Client: A lone histidine, the only aromatic side chain at the site, sits in a helix of my target, the Veg protein from Bacillota.

The target sequence is: MLAATNALLQIRRSLETHVGQQIRLRAHRGRRKTLEKVGVLENTYPSIFVVRIDEPNYNQRLSFSYADVLTETVELTLMQKARESKTKNLA

My starting nanobody is: EVQLVESGGGLVQPGGSLRLSCAASGFPFLISVLSWVRQAPGKGLEWIGRIGLLGSAVYNPSLKSLVTISRDNSKNTLYLQMNSLRAEDTATYYCARYLPLTFFFDDDSLDELDYWGQGTTVTVSS

Predicted structure:
């Protein structure tokens, strides 16, 4: 089993536990274009995950592979961190 | 059960070099973004840099020439190599991890670091 394959599976497993949470994402499109959006991690599938972006006049769904996370082609973070991760816990 | 344990601190003369280690356990190290942060006596926390899943590191520009961050995923260990040390590099050095699924970063922000080690102290003195 390749180390990259293990990382992709771990990324998938981690994302699965956060389905339904609001996330911020930045996707690099080359040519000086960066997509930066807030959305919801809507679902995970074997090879991709789906983010729903709620715009005032339409909903947009974007899909990314787990490799996109590994290679930092898409950057994401949870926006709902206050409940479990607000602490400056050193213990 | 998350643990980050720094080691390798000590007394070093100015101009010297030192490598710090951070042994990690209790979380998926392979998919974690990790950081080094330091605190000089009587001073605030200073972000040193972070390292991504594939080993690409981003550094505090003021420290970039003095430090190198690396990771060994087979040993769940994060490293900080420091060279040309100066008295102002005397500090407690912490390793820390970012919140799960944190891959979007503001440099020098510490708000996304959810677990910190106990720190290891480096003293640069003749």
């Amino acid at each position: 089993m390749l180390a990259a394959t293990n990382a992709l599976l771990q990324i998938r497993r981690s994302l699965e536990t956060h389905v339904g949470q609001q996330i911020r994402l930045r996707a690099h499109r080359g040519r000086r274009k960066t997509l930066e959006k807030v959305g919801v991690l809507e679902n995970t599938y074997p090879s991709i995950f789906v983010v729903r972006i709620d715009e005032p006049n339409y909903n947009q769904r974007l899909s990314f592979s787990y490799a996109d996370v590994l290679t930092e082609t898409v950057e994401l973070t949870l926006m709902q961190k206050a409940r479990e991760s607000k602490t400056k816990n050193l213990a | 059960e998350v643990q980050l344990v720094e080691s390798g601190g000590g007394l070093v003369q100015p101009g010297g070099s030192l490598r710090l280690s951070c042994a990690a356990s209790g979380f998926p190290f392979l998919i974690s973004v990790l950081s080094w942060v330091r605190q000089a006596p009587g001073k605030g926390l200073e972000w040193i840099g972070r390292i991504g899943l594939l080993g690409s590191a981003v550094y505090n520009p003021s420290l970039k020439s003095l430090v190198t961050i690396s990771r060994d995923n087979s040993k769940n260990t994060l490293y900080l190599q420091m060279n040309s040390l100066r008295a102002e590099d005397t500090a407690t050095y912490y390793c820390a991890r970012y919140l799960p699924l944190t891959f979007f970063f503001d440099d020098d922000s510490l708000d996304e670091l959810d677990y910190w080690g106990q720190g290891t102290t480096v003293t640069v003195s003749s």

How do p.Phe104Tyr, p.Asp111Glu and p.Glu112Gln, together in CDR3, alter the way it recognises the target?

Consultant: Every structure and outcome here is a computed prediction, with no binding measurement behind it. Predicted recognition improves, and this mutant becomes the working design. The starting nanobody has no reliable placement, but its new Tyr104 lies against target Arg24, Leu25, Arg26, Glu75, Leu76 and Thr77, hydrogen-bonding to Arg26 and pairing backbones with Leu76. Binder Glu111 and Gln112 make no lasting contact, though no single edit can take the credit.

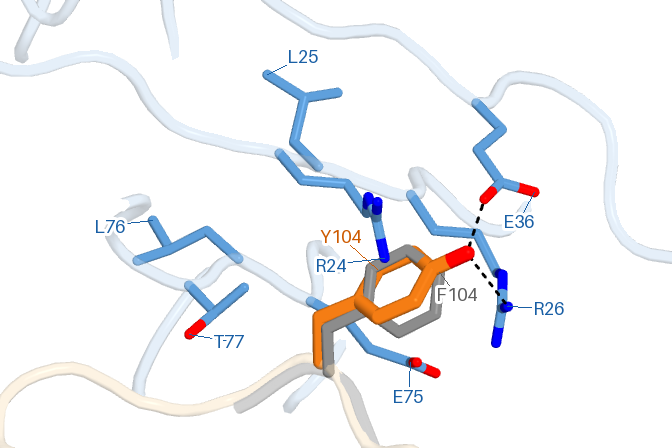
The p.Phe104Tyr edit, with the old side chain gray, the new one orange, and target residues including Arg26 and Leu76 blue. Each close-up shows one of several predicted models, with close polar atoms joined by dashes; only those that persist from model to model count as bonds in the text.

Client: Does p.Phe105Pro, next along CDR3, tend to improve or spoil binding?

Consultant: It tends to improve predicted binding, so it stays. Phe105 has no stable contact, while proline grazes target Thr77. Binder Leu99 gains target Gln80, and binder Leu101 pairs backbones with target Leu78, although binder Tyr104 stops packing against target Arg24, Leu25 and Leu76. Proline's restricted backbone may reshape the loop.

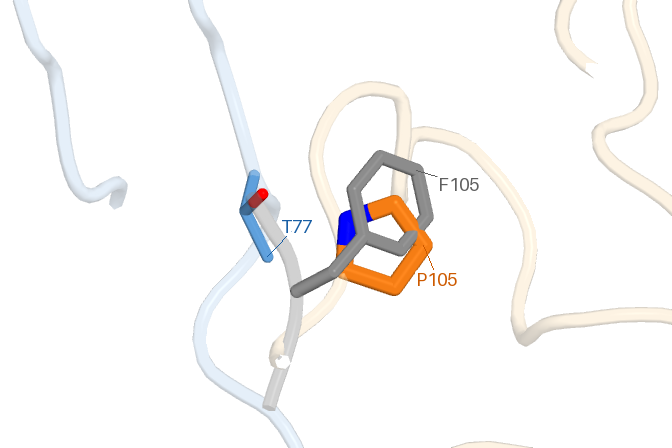
The p.Phe105Pro edit beside target Thr77, with the old binder laid onto the new pose.

Client: Explain what p.Phe103Ala in CDR3 does to binding.

Consultant: It impairs modelled binding and is dropped. Alanine keeps the backbone pairing with target Leu76, but trades the ring's packing on target Val69 and Leu76 for Glu75. New CDR2 contacts with target Glu72 apparently cannot make up for the lost hydrophobic packing.

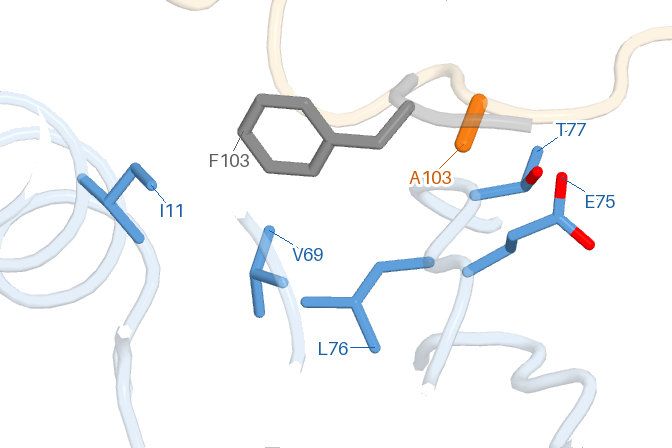
The p.Phe103Ala edit with target Val69, Glu75 and Leu76.

Client: Tell me if p.Leu54Tyr in CDR2 with p.Pro100Asp in CDR3 compromises binding.

Consultant: It doesn't; the pair is predicted to strengthen it, and both join the working design. Position 54 moves from target Leu70 to Thr71 and Glu72, and binder Tyr54, Gly55 and Ser56 all make backbone hydrogen bonds to that glutamate, whose carboxylate suits backbone amides. Binder Asp100 rests against target Leu78, which proline only brushes. The pose shifts, bringing binder Leu53 onto target Val69 while contacts with target Asn6 and Gln80 lapse.

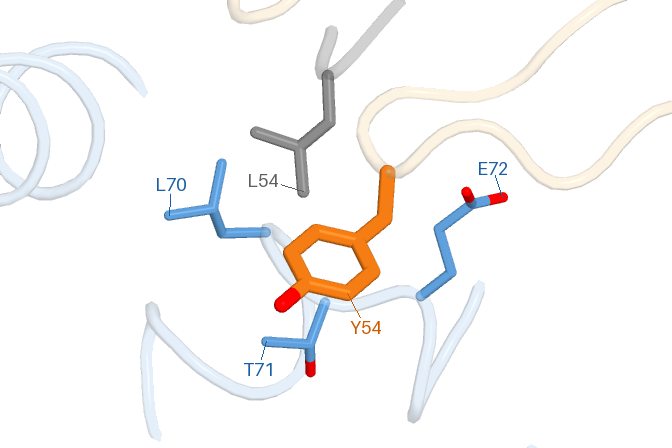
The p.Leu54Tyr edit with target Leu70, Thr71 and Glu72.

Client: Could p.Ala57Gly in CDR2 with p.Phe103Pro give a tighter hold?

Consultant: No, the expected hold is far looser, with no dependable pose, and neither is kept. Binder Ala57 has no steady partner, but Phe103 by now nestles among target Leu15, His18, Leu76, Thr77 and Leu78. Losing that ring is the likelier cause, though the edits are not separated.

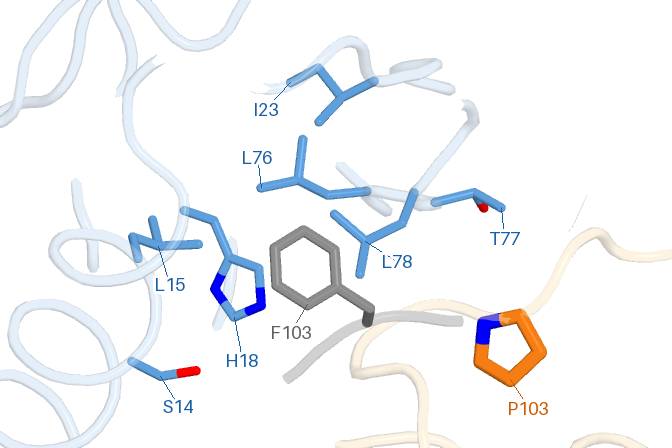
The p.Phe103Pro edit laid onto the earlier pose, with target Leu15, His18 and Leu76.

Client: How do p.Leu101Gln and p.Tyr104Ile in CDR3 alter recognition?

Consultant: Computed recognition worsens greatly, and the mutant cannot be placed reliably. In the working design, Leu101 makes a backbone hydrogen bond to target Ser14, while Tyr104 packs against target Glu72 and Glu75 and hydrogen-bonds to Glu72. Isoleucine offers neither ring nor hydroxyl, but either edit could be responsible.

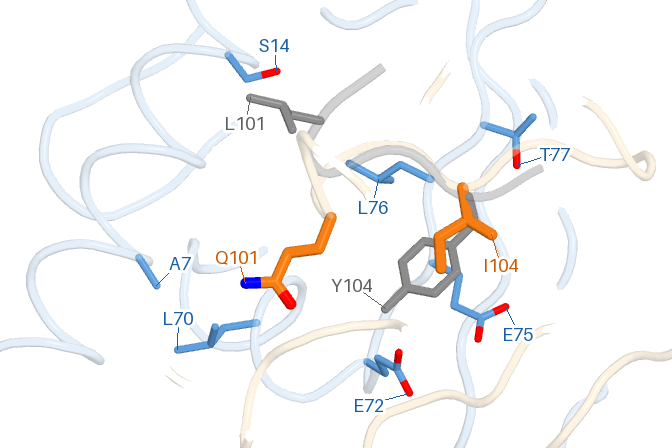
The p.Tyr104Ile and p.Leu101Gln edits with target Ser14, Glu72 and Glu75.

Client: Does the reversion p.Asp100Pro tend to improve or spoil binding?

Consultant: It spoils predicted binding badly, so Asp100 stays. Packing on target Leu78 fades to a graze and the pose shifts. Binder Leu99 reaches target Lys81 and Ala82, but CDR2 loses target Val69 and the backbone bonds from Tyr54 and Gly55 to target Glu72. Aspartate seems to support the pose that engages both loops.

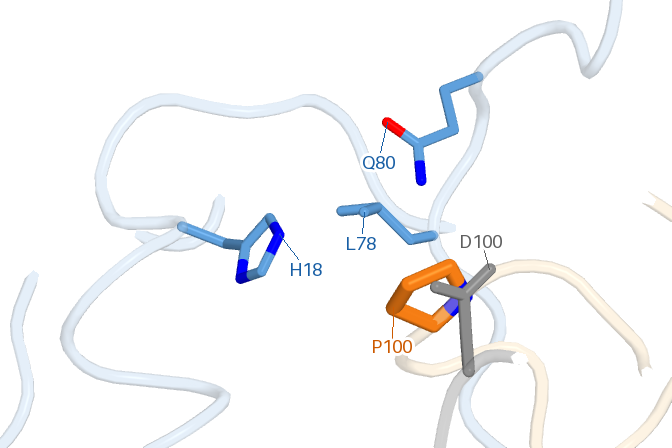
The p.Asp100Pro edit with target His18, Leu78 and Gln80.

Client: Explain what p.Tyr54Phe does to binding.

Consultant: It severely impairs modelled binding, leaving no trustworthy pose. The binder keeps Tyr54, against target Thr71 and Glu72. Only the hydroxyl differs, yet tyrosine's hydrogen bond here is a backbone one, and the earlier leucine docks without a hydroxyl. The contacts don't explain so large a loss.

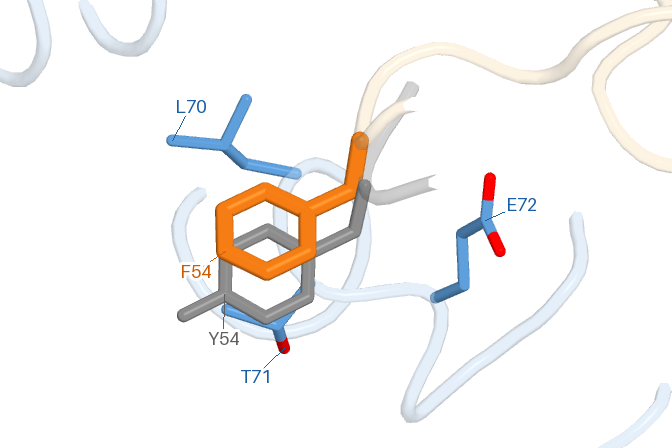
The p.Tyr54Phe edit with target Thr71 and Glu72.

Client: Tell me if p.Leu53Asn and p.Tyr54Arg in CDR2, plus p.Asp106Gln in CDR3, compromise binding.

Consultant: Yes, predicted binding is heavily compromised, with no clear docking. The working design keeps Leu53 on target Val69, Tyr54 on target Thr71 and Glu72, and Asp106 in a salt bridge with target Arg24. The mutant removes a hydrophobic side chain, a ring and a negative charge at once, so blame cannot be assigned.

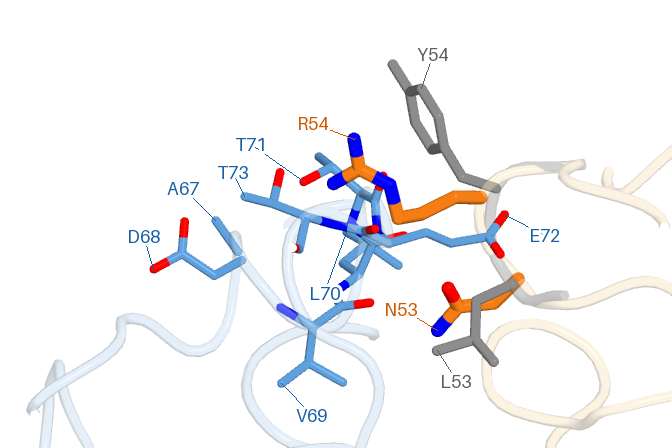
The p.Tyr54Arg and p.Leu53Asn edits laid onto the earlier pose, with target Val69, Thr71 and Glu72.

Client: Could p.Tyr104Phe with p.Pro105Phe give a tighter hold?

Consultant: No, a much looser one is predicted, without a settled pose, so both are dropped. These reversions remove the hydroxyl available to target Glu72 and the proline that skims target Thr77. A lost hydrogen bond and a more flexible loop may both contribute.

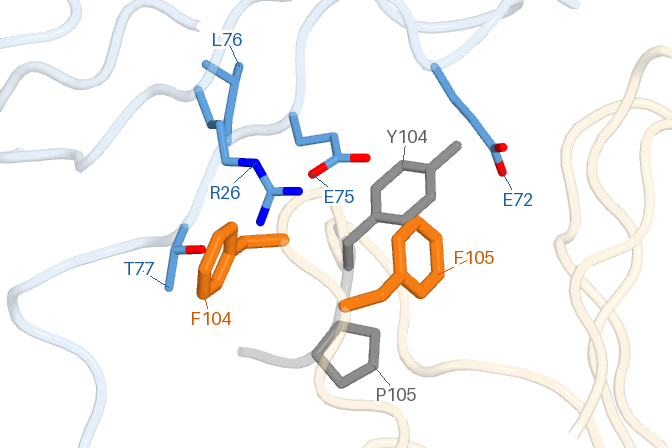
The p.Tyr104Phe and p.Pro105Phe edits with target Glu72, Glu75 and Thr77.

Client: How do p.Leu53Val, p.Ser56Tyr and p.Ala57Val in CDR2 alter recognition?

Consultant: Modelled recognition worsens sharply, and placement becomes uncertain. The working design retains Leu53 against target Val69, Ser56 bonded through its backbone to target Glu72, and the unengaged Ala57. A shorter side chain at 53 might fall short, or bulk at 56 and 57 might distort the loop.

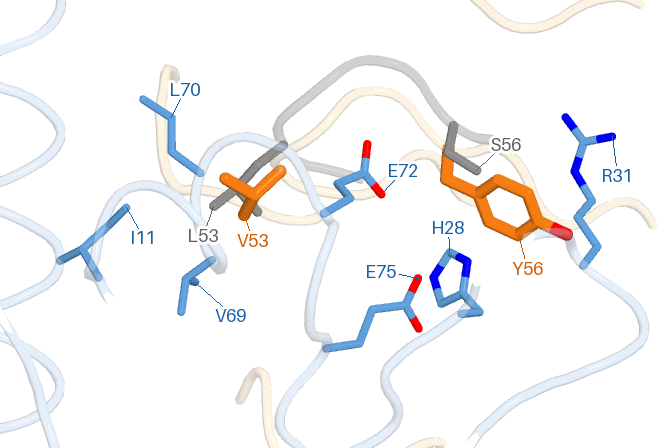
The p.Leu53Val and p.Ser56Tyr edits laid onto the earlier pose, with target Val69 and Glu72.

Client: Does p.Gly52His in CDR2 tend to improve or spoil binding?

Consultant: It is expected to spoil it badly, and no convincing pose remains. Binder Gly52, which stays, only just reaches target Glu72. There may be no room for a ring, or the loop may need glycine's backbone freedom.

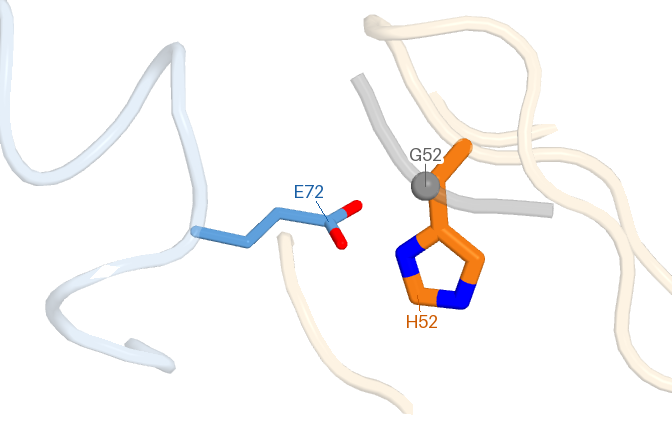
The p.Gly52His edit beside target Glu72.

Client: Explain what p.Thr102Val in CDR3 does to binding.

Consultant: It enhances predicted binding and enters the working design. Threonine packs against target Ile11 and hydrogen-bonds to target Ser14. Valine keeps only the packing, and binder Leu101 also loses its bond to that serine. Swapping hydroxyl for methyl preserves the shape and probably suits the hydrophobic isoleucine enough to outweigh those bonds.

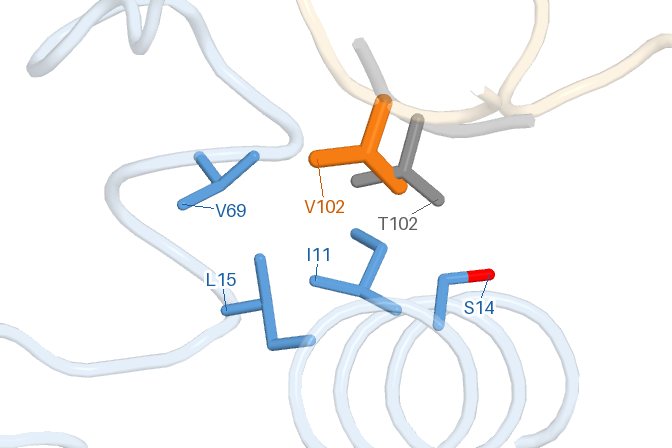
The p.Thr102Val edit with target Ile11, Ser14 and Leu15.

Client: Tell me if p.Gly52Asp with p.Asp100Leu compromises binding.

Consultant: Yes, computed binding suffers greatly, no credible pose emerges, and neither is kept. Aspartate at 52 would put a negative charge near target Glu72, while leucine replaces the aspartate lying on target Leu78. Crowding, repulsion or an altered CDR3 could each be responsible.

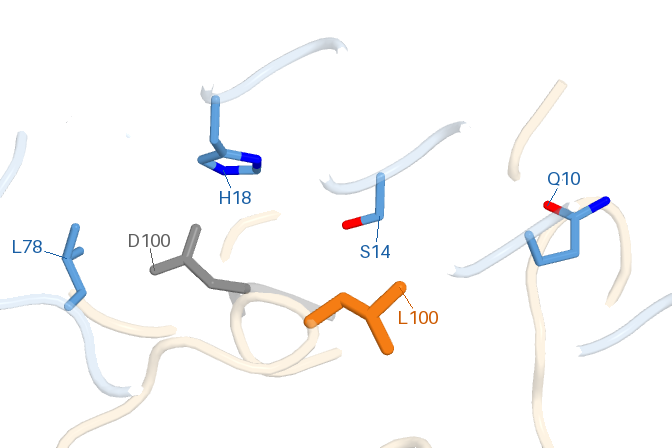
The p.Asp100Leu edit with target Ser14, His18 and Leu78.

Client: Could p.Tyr104Ser give a tighter hold?

Consultant: No, the predicted hold is far looser, with no secure placement, so Tyr104 stays. Serine could in principle keep the backbone bonds to target Leu76 and Thr77, but probably lacks the reach and surface to engage target Glu72 and Glu75. A hydroxyl alone seems insufficient.

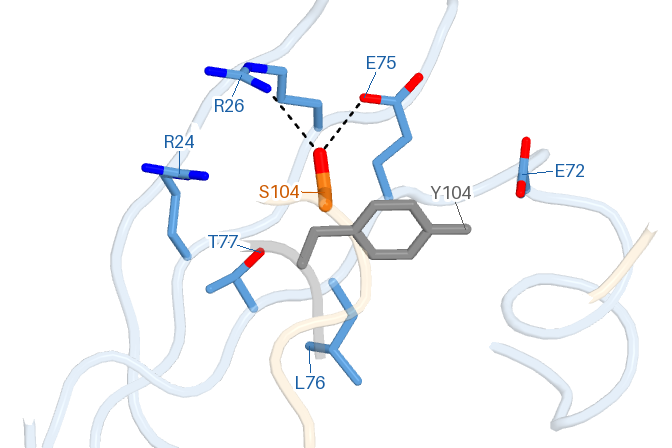
The p.Tyr104Ser edit with target Glu72, Glu75, Leu76 and Thr77.

Client: How do p.Leu99Glu and p.Tyr115Ser in CDR3 alter recognition?

Consultant: Predicted recognition is about unchanged, and the working design stands. Binder Leu99 leans on target Arg83, whereas glutamate finds no steady partner despite its complementary charge. Position 115 makes no lasting contact either way. Both positions appear peripheral.

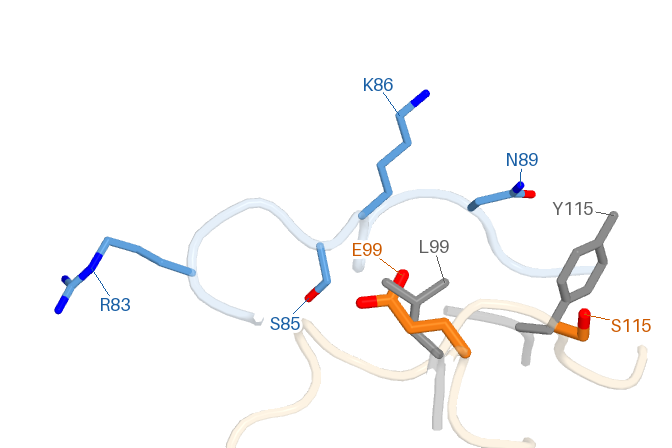
The p.Leu99Glu and p.Tyr115Ser edits with target Arg83 and Lys86.

Client: Does p.Phe103Gly tend to improve or spoil binding?

Consultant: It spoils modelled binding severely, leaving the pose unresolved, so Phe103 stays. Glycine offers no side chain to target Leu15, His18, Leu76, Thr77 and Leu78, and may also slacken the loop. As with alanine and proline, the missing ring is a plausible cause.

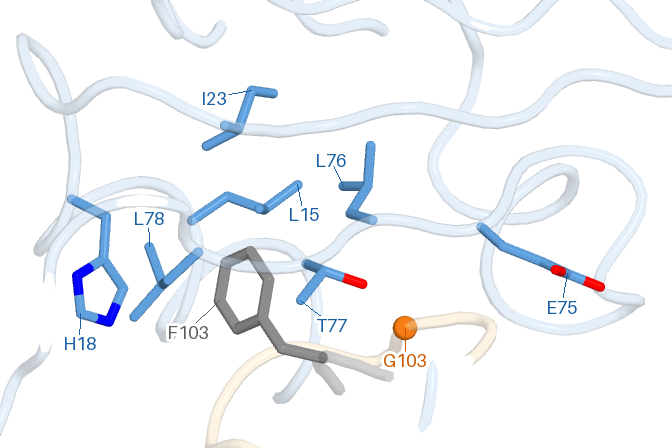
The p.Phe103Gly edit with target Leu15, His18, Leu76 and Leu78.

Client: Which design comes out best overall?

Consultant: The one carrying p.Leu54Tyr, p.Pro100Asp, p.Thr102Val, p.Phe104Tyr, p.Phe105Pro, p.Asp111Glu and p.Glu112Gln. It is predicted to be far better than the start, with a confidently modelled interface.

Its sequence is: EVQLVESGGGLVQPGGSLRLSCAASGFPFLISVLSWVRQAPGKGLEWIGRIGLYGSAVYNPSLKSLVTISRDNSKNTLYLQMNSLRAEDTATYYCARYLDLVFYPDDDSLEQLDYWGQGTTVTVSS

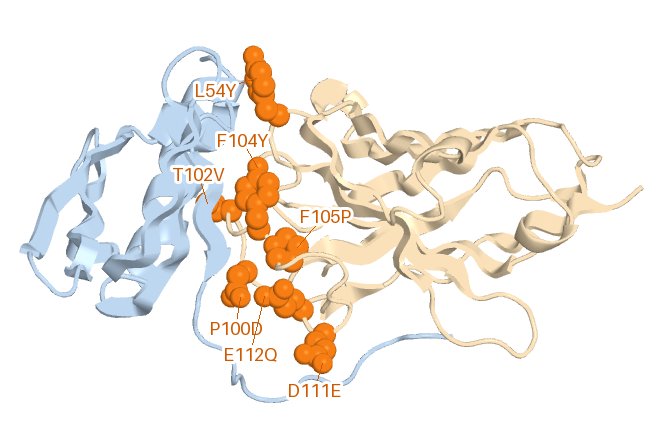
The whole final complex, with the target pale blue, the binder pale orange and side chains that differ from the start as orange spheres.

Client: What does this target want from a binder?

Consultant: In CDR3, the predictions favor a large hydrophobic ring at 103, against target Leu15, His18 and the Leu76 to Leu78 strand, and tyrosine at 104, reaching target Glu72 while pairing backbones with Leu76. They also prefer nonpolar valine at 102 against target Ile11, aspartate at 100 against target Leu78, and proline at 105. Binder Asp106 pairs with target Arg24, though its separate value is untested, as is that of CDR1's packing on target Ala7, Gln10 and Ile11.

In CDR2, they favor glycine at 52, leucine at 53 against target Val69, and tyrosine at 54, with the backbone from 54 to 56 bonding to target Glu72. They disfavor removing the ring at binder position 103, replacing the tyrosine at 54 or 104, restoring proline at 100, and adding bulk at 52.